Scientist: The target is a GNAT family N-acetyltransferase from Actinomycetes.

Target sequence: MKITVRSAAEADLPELLTLYSELNPDDAPLPESSADDIWAAMPRQQGRTVLVAHADGTMAGTADCIVMPNLTRGGRAILFVENVVVSDSFQRRGIGRQLMEAVVQLGESAGCYKVQLLSADDAYVHTFYEACGFKALAQGFRRYIP

Starting minibinder sequence: SKEEIIKILEEIKKIIEEILAKHADILESLNKKRKTLEAAGKGLSEEEKEELEEAFEKAQVLIKIKDIIEEIIEELRQ

Here is the predicted structure of the unmutated complex.
């Protein structure tokens, strides 16, 4: 079993959208033109990296990262992570763990002092992230915008 | 010396991380399967439930041990 993690390329969009459908299965698919427009805009955000993991040549997971420049903590940046998905089709392969390692390495190379994400409120998910070296050090708060 | 002790502790931590990785992979896989099955009105087998809980409990213990080792290393570097 060979797992590789890299930054997403333009051609990865169709497989990536398939993975995102597993994250929020009740969401309607994006119109193709909307997806194309969003995808074209993402690389223009400085510090934005979409990581994709492949197992045996098939895309098996993704994490969406952005480096936020920061004026505190000696001017060191913060890496934020969203939309972490590991495909249901890949069991006991370490995809999620290797994605998180790549996320941490990205943060290190970008000079970040921390990597930050919000976990689902699920003890098994909390323990998974703790196993990846994350700590539950703050309470997350969310207010949805209609 | 402190440097030699720190090196040994780092090696032990690496071994703990390898064992922890195995349990974390099981935990991720079975929890994701559990959520998928529950959305379809089903559940994990009894064997799978036991495996999930075992991986969960072992990972929690290993995380605590790793945290203790990290604290000792930090104190020695003072």
């Amino acid at each position: 079993m060979k797992i590789t993690v890299r930054s997403a390329a333009e051609a990865d969009l169709p497989e990536l959208l398939t993975l995102y459908s597993e994250l929020n299965p009740d969401d309607a698919p994006l119109p193709e033109s909307s997806a194309d427009d969003i995808w074209a805009a993402m690389p223009r955000q400085q510090g934005r990296t979409v990581l994709v993991a492949h197992a045996d040549g098939t895309m098996a997971g993704t994490a969406d990262c952005i480096v936020m420049p920061n004026l505190t903590r000696g001017g060191r940046a913060i890496l934020f992570v969203e939309n972490v998905v590991v495909s249901d089709s890949f069991q006991r392969r370490g995809i999620g763990r290797q994605l998180m390692e790549a996320v941490v390495q990205l943060g290190e190379s970008a000079g970040c002092y921390k990597v930050q994400l919000l976990s689902a409120d699920d003890a098994y998910v909390h323990t998974f992230y703790e196993a990846c070296g994350f700590k539950a050090l703050a309470q997350g708060f969310r207010r949805y915008i209609p | 010396s402190k440097e030699e002790i720190i090196k040994i502790l780092e090696e032990i931590k690496k071994i703990i991380e390898e064992i922890l990785a195995k349990h974390a992979d099981i935990l991720e896989s079975l929890n994701k399967k559990r959520k998928t099955l529950e959305a379809a009105g089903k559940g994990l087998s009894e064997e799978e439930k036991e495996e999930l809980e075992e991986a969960f409990e072992k990972a929690q213990v290993l995380i605590k041990i790793k945290d203790i080792i990290e604290e000792i290393i930090e104190e020695l570097r003072q």

Colleague: Every structure and effect here is a computed prediction, not a measurement.

Scientist: The first round puts threonine in place of Leu30 and histidine in place of Thr36, in the binder's first helix. Leu30 grazes target Arg92, and Thr36 hydrogen-bonds to target Asp88. How does this change predicted affinity?

Colleague: It probably lowers it, so the starting design remains the template, our best so far. Thr30 makes no lasting contact, His36 only brushes Asp88, and binder Lys32 stops resting against Asp88. A looser fit at that loop may be responsible, though either substitution could contribute.

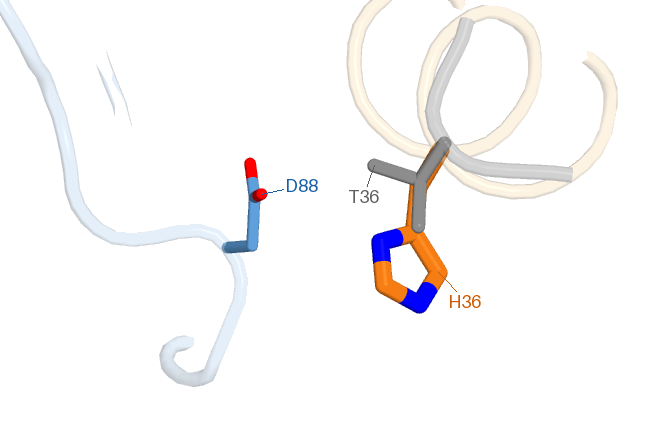
Histidine in place of binder Thr36 near target Asp88, with old side chains gray, new ones orange and target residues blue in the close-ups. These views use one predicted model apiece and draw its polar contacts as dashes; only those that persist from model to model count as bonds in the text.

Scientist: Next come proline in place of Leu27 and glycine in place of Phe56, one in each binder helix. Both original residues lie against target Tyr124 and Thr127, and Phe56 also meets Ala123. True or false: predicted binding falls below the template's.

Colleague: True, far below, and no reliable bound arrangement emerges. Two hydrophobic side chains give way to residues that tend to destabilize helices, so both fold and interface may suffer.

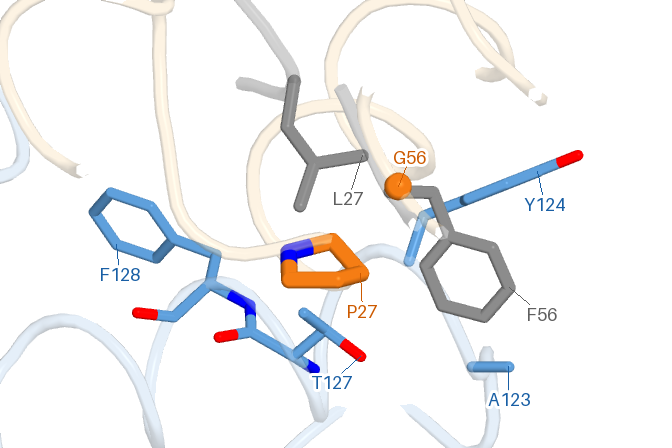
Proline and glycine in place of binder Leu27 and Phe56, laid onto the template's pose by target Ala123, Tyr124, Thr127 and Phe128.

Scientist: Binder Glu28 touches target Val86 and Phe128, while binder Leu52 touches target Tyr124. I'm curious whether isoleucine in place of Glu28, with valine in place of Leu52, gives firmer modelled binding.

Colleague: No, it is predicted to be much less firm. Both positions keep their partners, and Ile28 adds target Val125. However, binder Asp25 trades its salt bridge with target Arg97 for backbone hydrogen bonds, and other loop contacts disappear. The branched side chains may seat the helices differently.

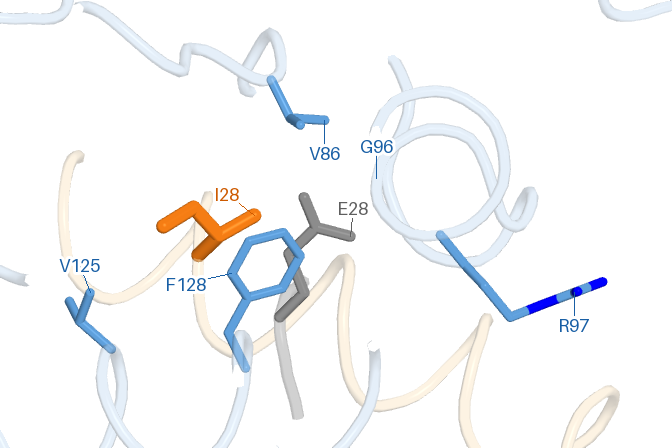
Isoleucine in place of binder Glu28, with target Val86, Gly96, Arg97, Val125 and Phe128.

Scientist: Would isoleucine in place of Leu20, which sits against target Ala131, strengthen the binder's predicted grip?

Colleague: No, predicted binding stays roughly where it is, and the template is unchanged. Ile20 still meets Ala131, suggesting that either hydrophobic shape serves. Binder Lys32 loses its hydrogen bond to the backbone of target Val86 without evident cost.

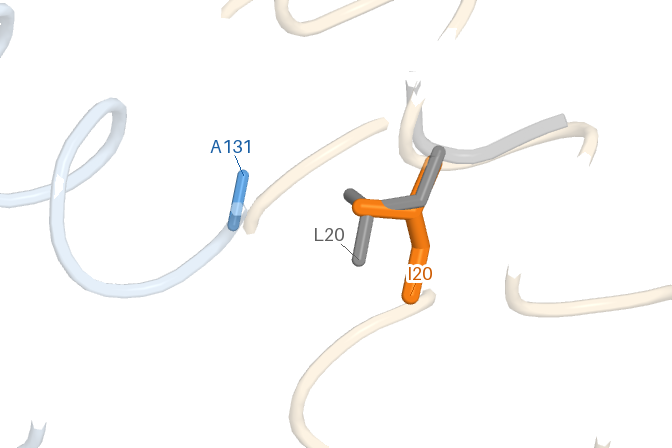
Isoleucine in place of binder Leu20, with target Ala131.

Scientist: Glu51, in the second helix, forms a salt bridge with target Arg92. If the binder carried threonine in place of Glu51, would computed binding get stronger?

Colleague: No, it is expected to stay about the same, so Glu51 remains. Thr51 has no consistent partner on the target. The bridge apparently adds little, perhaps because water competes for both charges.

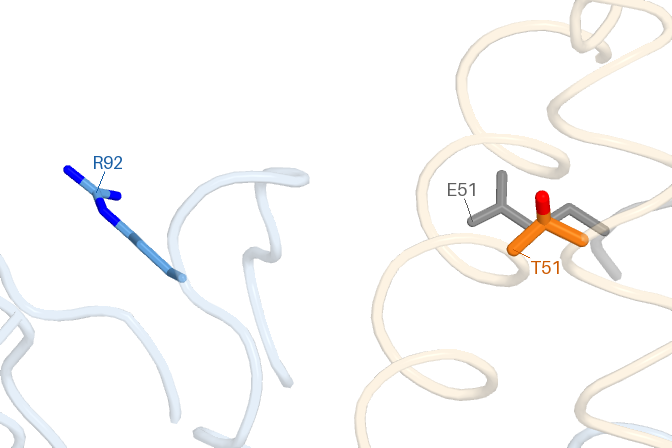
Threonine in place of binder Glu51, with target Arg92.

Scientist: Binder Lys32 lies along target Val86, Ser87 and Asp88, hydrogen-bonding to the Val86 backbone and forming a salt bridge with Asp88. How does arginine in place of Lys32 change predicted affinity?

Colleague: It probably leaves it unchanged, and is not adopted. Arg32 keeps the hydrogen bond and touches Val86 and Asp88, but loses the salt bridge and Ser87. One long side chain seems to cover this loop about as well as the other.

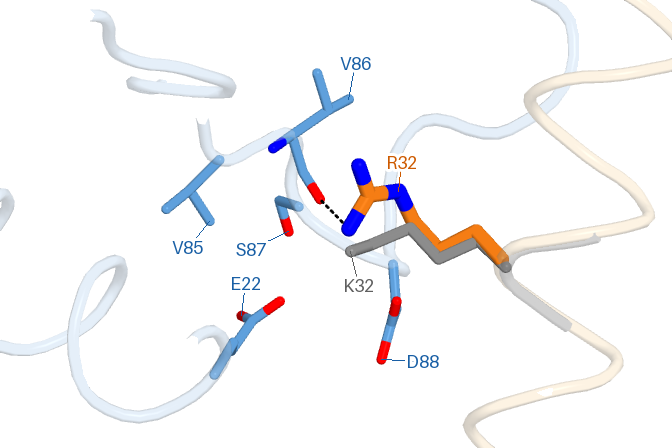
Arginine in place of binder Lys32, with target Glu22, Val85, Val86, Ser87 and Asp88.

Scientist: Take the same lysine, with its hydrogen bond and salt bridge. True or false: with leucine in place of Lys32, predicted binding falls below the template's.

Colleague: False, it is predicted to bind better, and this becomes the template. Leu32 gives up both polar interactions but nestles against target Val86 and Asp88. It likely covers the loop without the cost of pulling a charged group out of water.

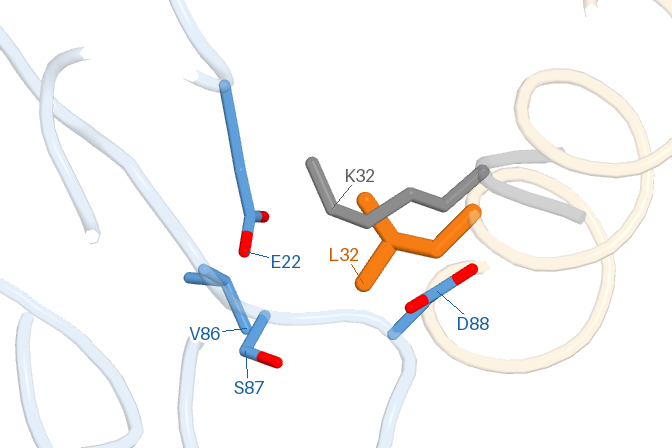
Leucine in place of binder Lys32, with target Glu22, Val86, Ser87 and Asp88.

Scientist: In this template, binder Asn31 touches target Tyr124, and binder Asp67 just reaches target Lys135. I wonder whether tyrosine in place of Asn31, with asparagine in place of Asp67, tightens modelled binding.

Colleague: Yes, modelled binding is firmer, and both substitutions join the template. Tyr31 spreads across target Asp122, Tyr124 and Val125, although binder Arg34 loses its salt bridge to Asp122. Asn67 still only skims Lys135. The ring's broader coverage is a plausible reason, but neither substitution is tried alone.

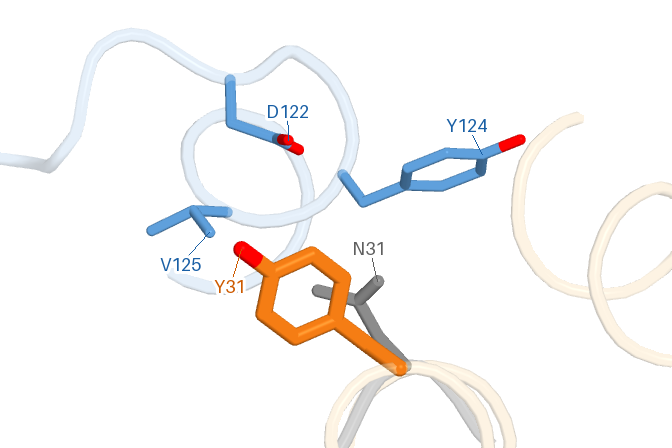
Tyrosine in place of binder Asn31, with target Asp122, Tyr124 and Val125.

Scientist: Binder Thr36 touches and hydrogen-bonds to target Asp88, and Glu51 still pairs with target Arg92. Would alanine in place of Thr36 and tyrosine in place of Glu51 strengthen the predicted grip?

Colleague: No, the predicted grip weakens sharply. Ala36 hardly reaches Asp88, Tyr51 finds no regular partner, and binder Ser29 loses a hydrogen bond to the Arg92 backbone. Since threonine is tolerated at 51, lost coverage of Asp88 or the ring's bulk is a likelier cause than the missing salt bridge.

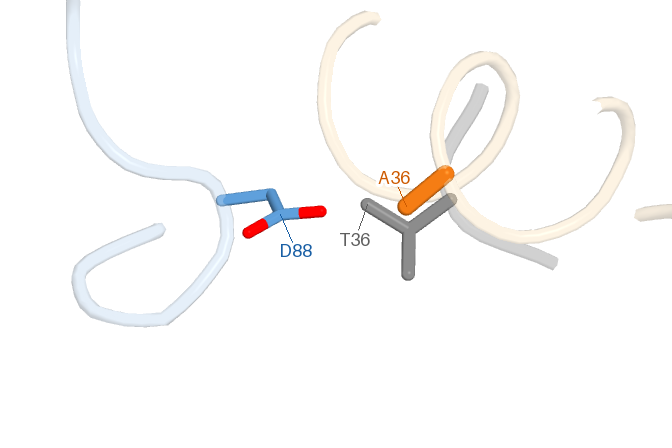
Alanine in place of binder Thr36, with target Asp88.

Scientist: Binder Tyr31 covers target Asp122, Tyr124 and Val125, and Arg34 leans on Tyr124. If the binder carried tryptophan in place of Tyr31 and tyrosine in place of Arg34, would computed binding get stronger?

Colleague: No, it is expected to weaken greatly. Trp31 exchanges Asp122 for target Phe128, while Tyr34 makes no sustained contact. Two bulky rings a helical turn apart may fit poorly here, but their effects cannot be separated.

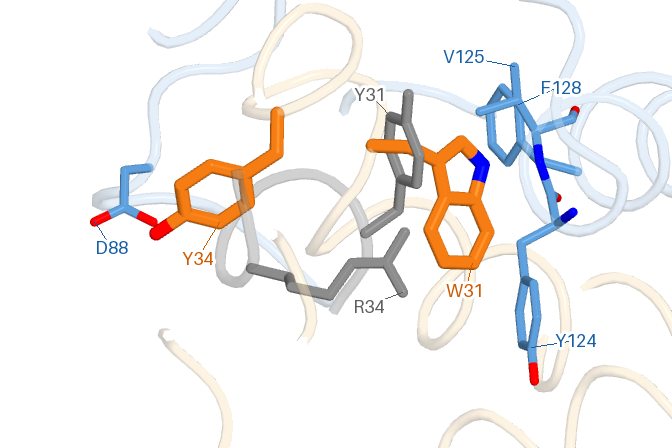
Tryptophan and tyrosine in place of binder Tyr31 and Arg34, with the old binder laid onto the new pose by target Asp88, Tyr124, Val125 and Phe128.

Scientist: Binder Leu30 has only glancing contact with target Arg92. How does glutamine in place of Leu30 change predicted affinity?

Colleague: It probably lowers it a great deal. Gln30 brushes target Gln91 and Arg92, which hardly explains that. Its neighbours change, though: binder Tyr31 loses target Tyr124, Leu32 loses Asp88, and Ser29 switches its hydrogen bond from Arg92 to Gln91. Leucine may help position the helix, which would also fit the earlier threonine result.

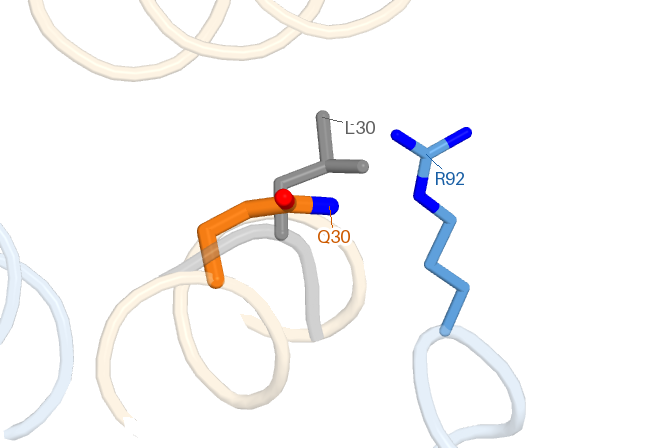
Glutamine in place of binder Leu30, with the old binder laid onto the new pose by target Arg92.

Scientist: Binder Asp25 rests on target Gly94 and forms a salt bridge with Arg97, while binder Glu51 pairs with Arg92. True or false: with leucine in place of Asp25 and glutamine in place of Glu51, predicted binding falls below the template's.

Colleague: True, it is predicted to bind less well. Leu25 turns to target Arg92 and Arg93, Gln51 only grazes Arg92, and binder Ala21 loses Arg97. Letting go of Arg97 may be the costly part, although both salt bridges vanish together.

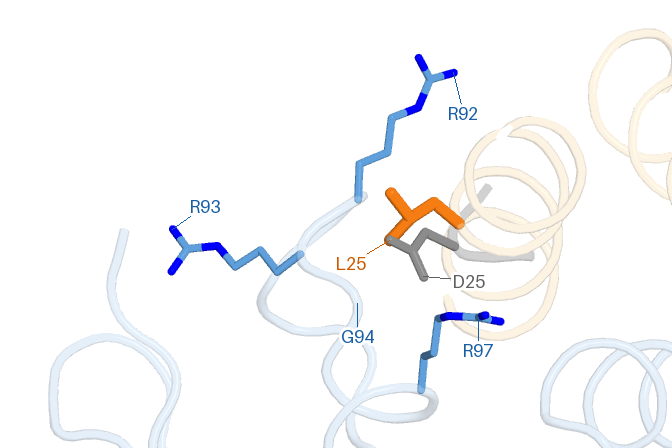
Leucine in place of binder Asp25, with target Arg92, Arg93, Gly94 and Arg97.

Scientist: Binder Arg34 touches target Tyr124, and Thr36 hydrogen-bonds to target Asp88. I'm curious whether lysine in place of Arg34, with asparagine in place of Thr36, makes modelled binding firmer.

Colleague: No, it is modelled as about equally firm, so the template stands. Lys34 drifts out of contact, and Asn36 stays against Asp88 without the hydrogen bond. Close contact there may matter more than the bond, as histidine and alanine scarcely reach it.

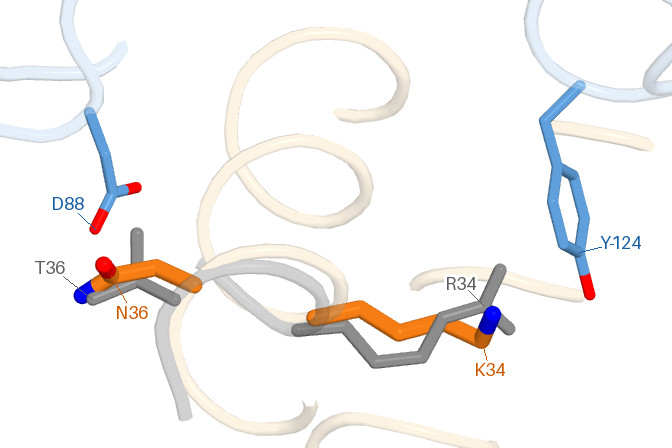
Lysine and asparagine in place of binder Arg34 and Thr36, with target Asp88 and Tyr124.

Scientist: Binder Asp25 meets target Gly94 and Arg97. Binder Ser29 lies against target Gln91 and Arg92, hydrogen-bonding to the latter's backbone. Would tryptophan in place of Asp25 and glutamine in place of Ser29 strengthen the predicted grip?

Colleague: No, the predicted grip is far weaker, and the binder cannot be placed with confidence. Two larger side chains may crowd the loop, and tryptophan offers no charge for Arg97.

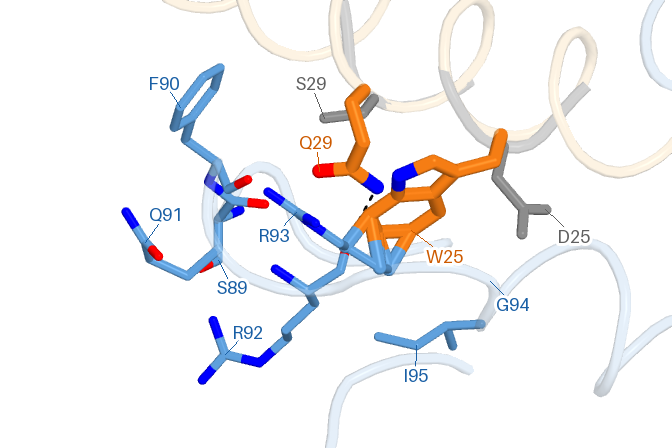
Tryptophan and glutamine in place of binder Asp25 and Ser29, with the target stretch from Ser89 to Ile95.

Scientist: If the binder carried only glutamine in place of Glu51, the partner of target Arg92, would computed binding get stronger?

Colleague: No, it is expected to stay about the same, and the template keeps Glu51. Gln51 has no stable contact, so the bridge again looks dispensable. That points to leucine at 25 as the main liability in the earlier pair.

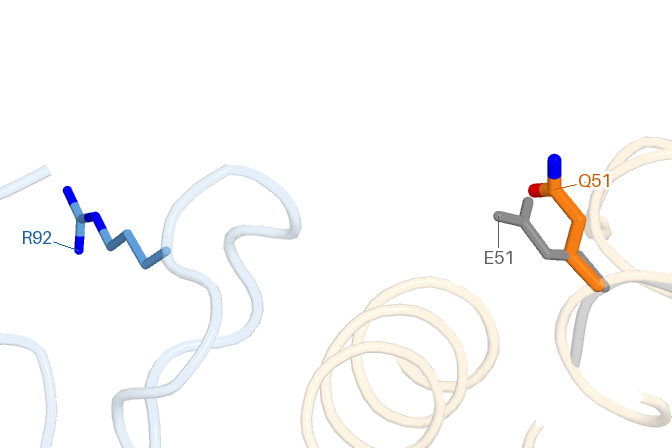
Glutamine in place of binder Glu51, with target Arg92.

Scientist: Binder Leu32 sits against target Val86 and Asp88. How does alanine in place of Leu32 change predicted affinity?

Colleague: It probably lowers it. Ala32 only skims the target from Val86 to Ser89, and binder Ser29 and Thr36 lose their hydrogen bonds to Arg92 and Asp88. Removing the charge is evidently not enough at 32; the position seems to need leucine's nonpolar bulk too.

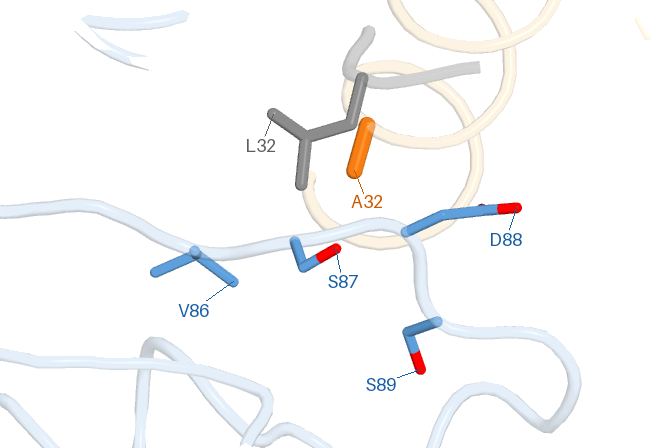
Alanine in place of binder Leu32, with target Val86, Ser87, Asp88 and Ser89.

Scientist: Binder Leu27 contacts target Tyr124, Thr127 and Phe128, and binder Glu53 touches and hydrogen-bonds to Tyr124. True or false: with valine in place of Leu27 and tryptophan in place of Glu53, predicted binding falls below the template's.

Colleague: True, predicted binding is weaker. The shorter Val27 reaches only Tyr124, which Trp53 merely brushes, with no hydrogen bond. Both substitutions thin the contact with this target helix, and either could account for the drop.

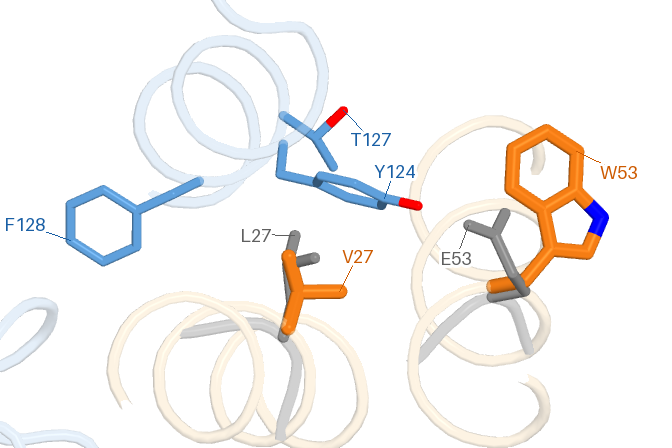
Valine and tryptophan in place of binder Leu27 and Glu53, with target Tyr124, Thr127 and Phe128.

Scientist: Binder Glu28 touches target Phe128 and hydrogen-bonds to the Gly96 backbone, while Glu51 pairs with target Arg92. I wonder whether phenylalanine in place of Glu28, with tryptophan in place of Glu51, gives firmer modelled binding.

Colleague: No, it is predicted to be far less firm. Phe28 meets target Val84, Val85, Val86 and Phe128, and Trp51 finds Phe90, but the binder shifts. Its Asp25 loses the Arg97 salt bridge, as in the round with isoleucine at 28, and Ser29 loses its hold on Gln91 and Arg92. The new hydrophobic contacts seem to come at the expense of the overall fit.

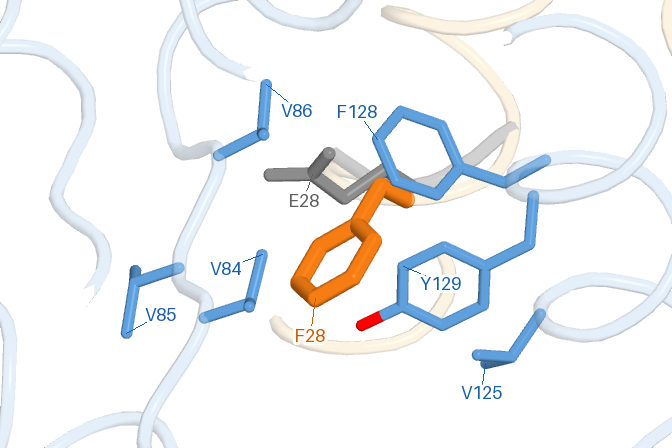
Phenylalanine in place of binder Glu28, with the old binder laid onto the new pose by target Val84, Val85, Val86, Val125, Phe128 and Tyr129.

Scientist: Which design comes out best overall?

Colleague: The one with tyrosine in place of Asn31, leucine in place of Lys32 and asparagine in place of Asp67. It is predicted to bind far better than the start, with a confidently modelled interface.

Final sequence: SKEEIIKILEEIKKIIEEILAKHADILESLYLKRKTLEAAGKGLSEEEKEELEEAFEKAQVLIKIKNIIEEIIEELRQ

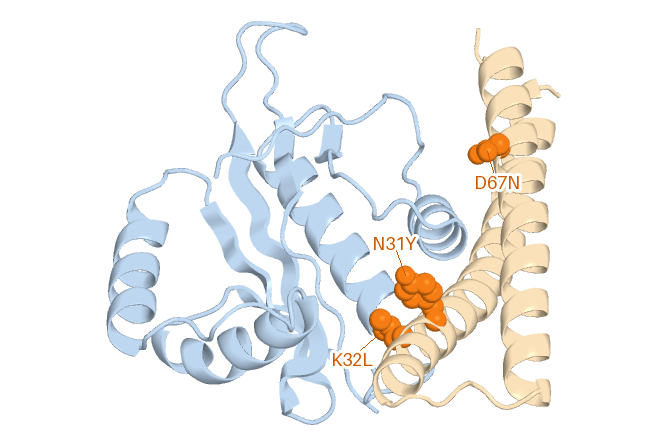
The whole final complex, with the target pale blue, the binder pale orange and the side chains that differ from the start as orange spheres.

Scientist: So what does this target want from a binder?

Colleague: The predictions favor broad coverage of the target helix around Tyr124, supplied by binder Leu27, Tyr31, Leu52 and Phe56, with Glu53 adding a hydrogen bond. Along the target's loop, they favor a medium-sized hydrophobic residue at binder position 32, a small one like Ser29, and threonine or asparagine at 36 against Asp88. They also favor keeping Asp25 paired with target Arg97, Glu28 near the Gly96 backbone, and Leu30 despite its slight contact. Position 20 accepts isoleucine, and 51 accepts threonine or glutamine.

The predictions argue against shrinking Leu32 or making position 30 polar. With less certainty, because these substitutions come in pairs, they also disfavor helix breakers at 27 and 56, hydrophobic replacements for Asp25 or Glu28, tryptophan at 31, and large rings at 34, 51 or 53.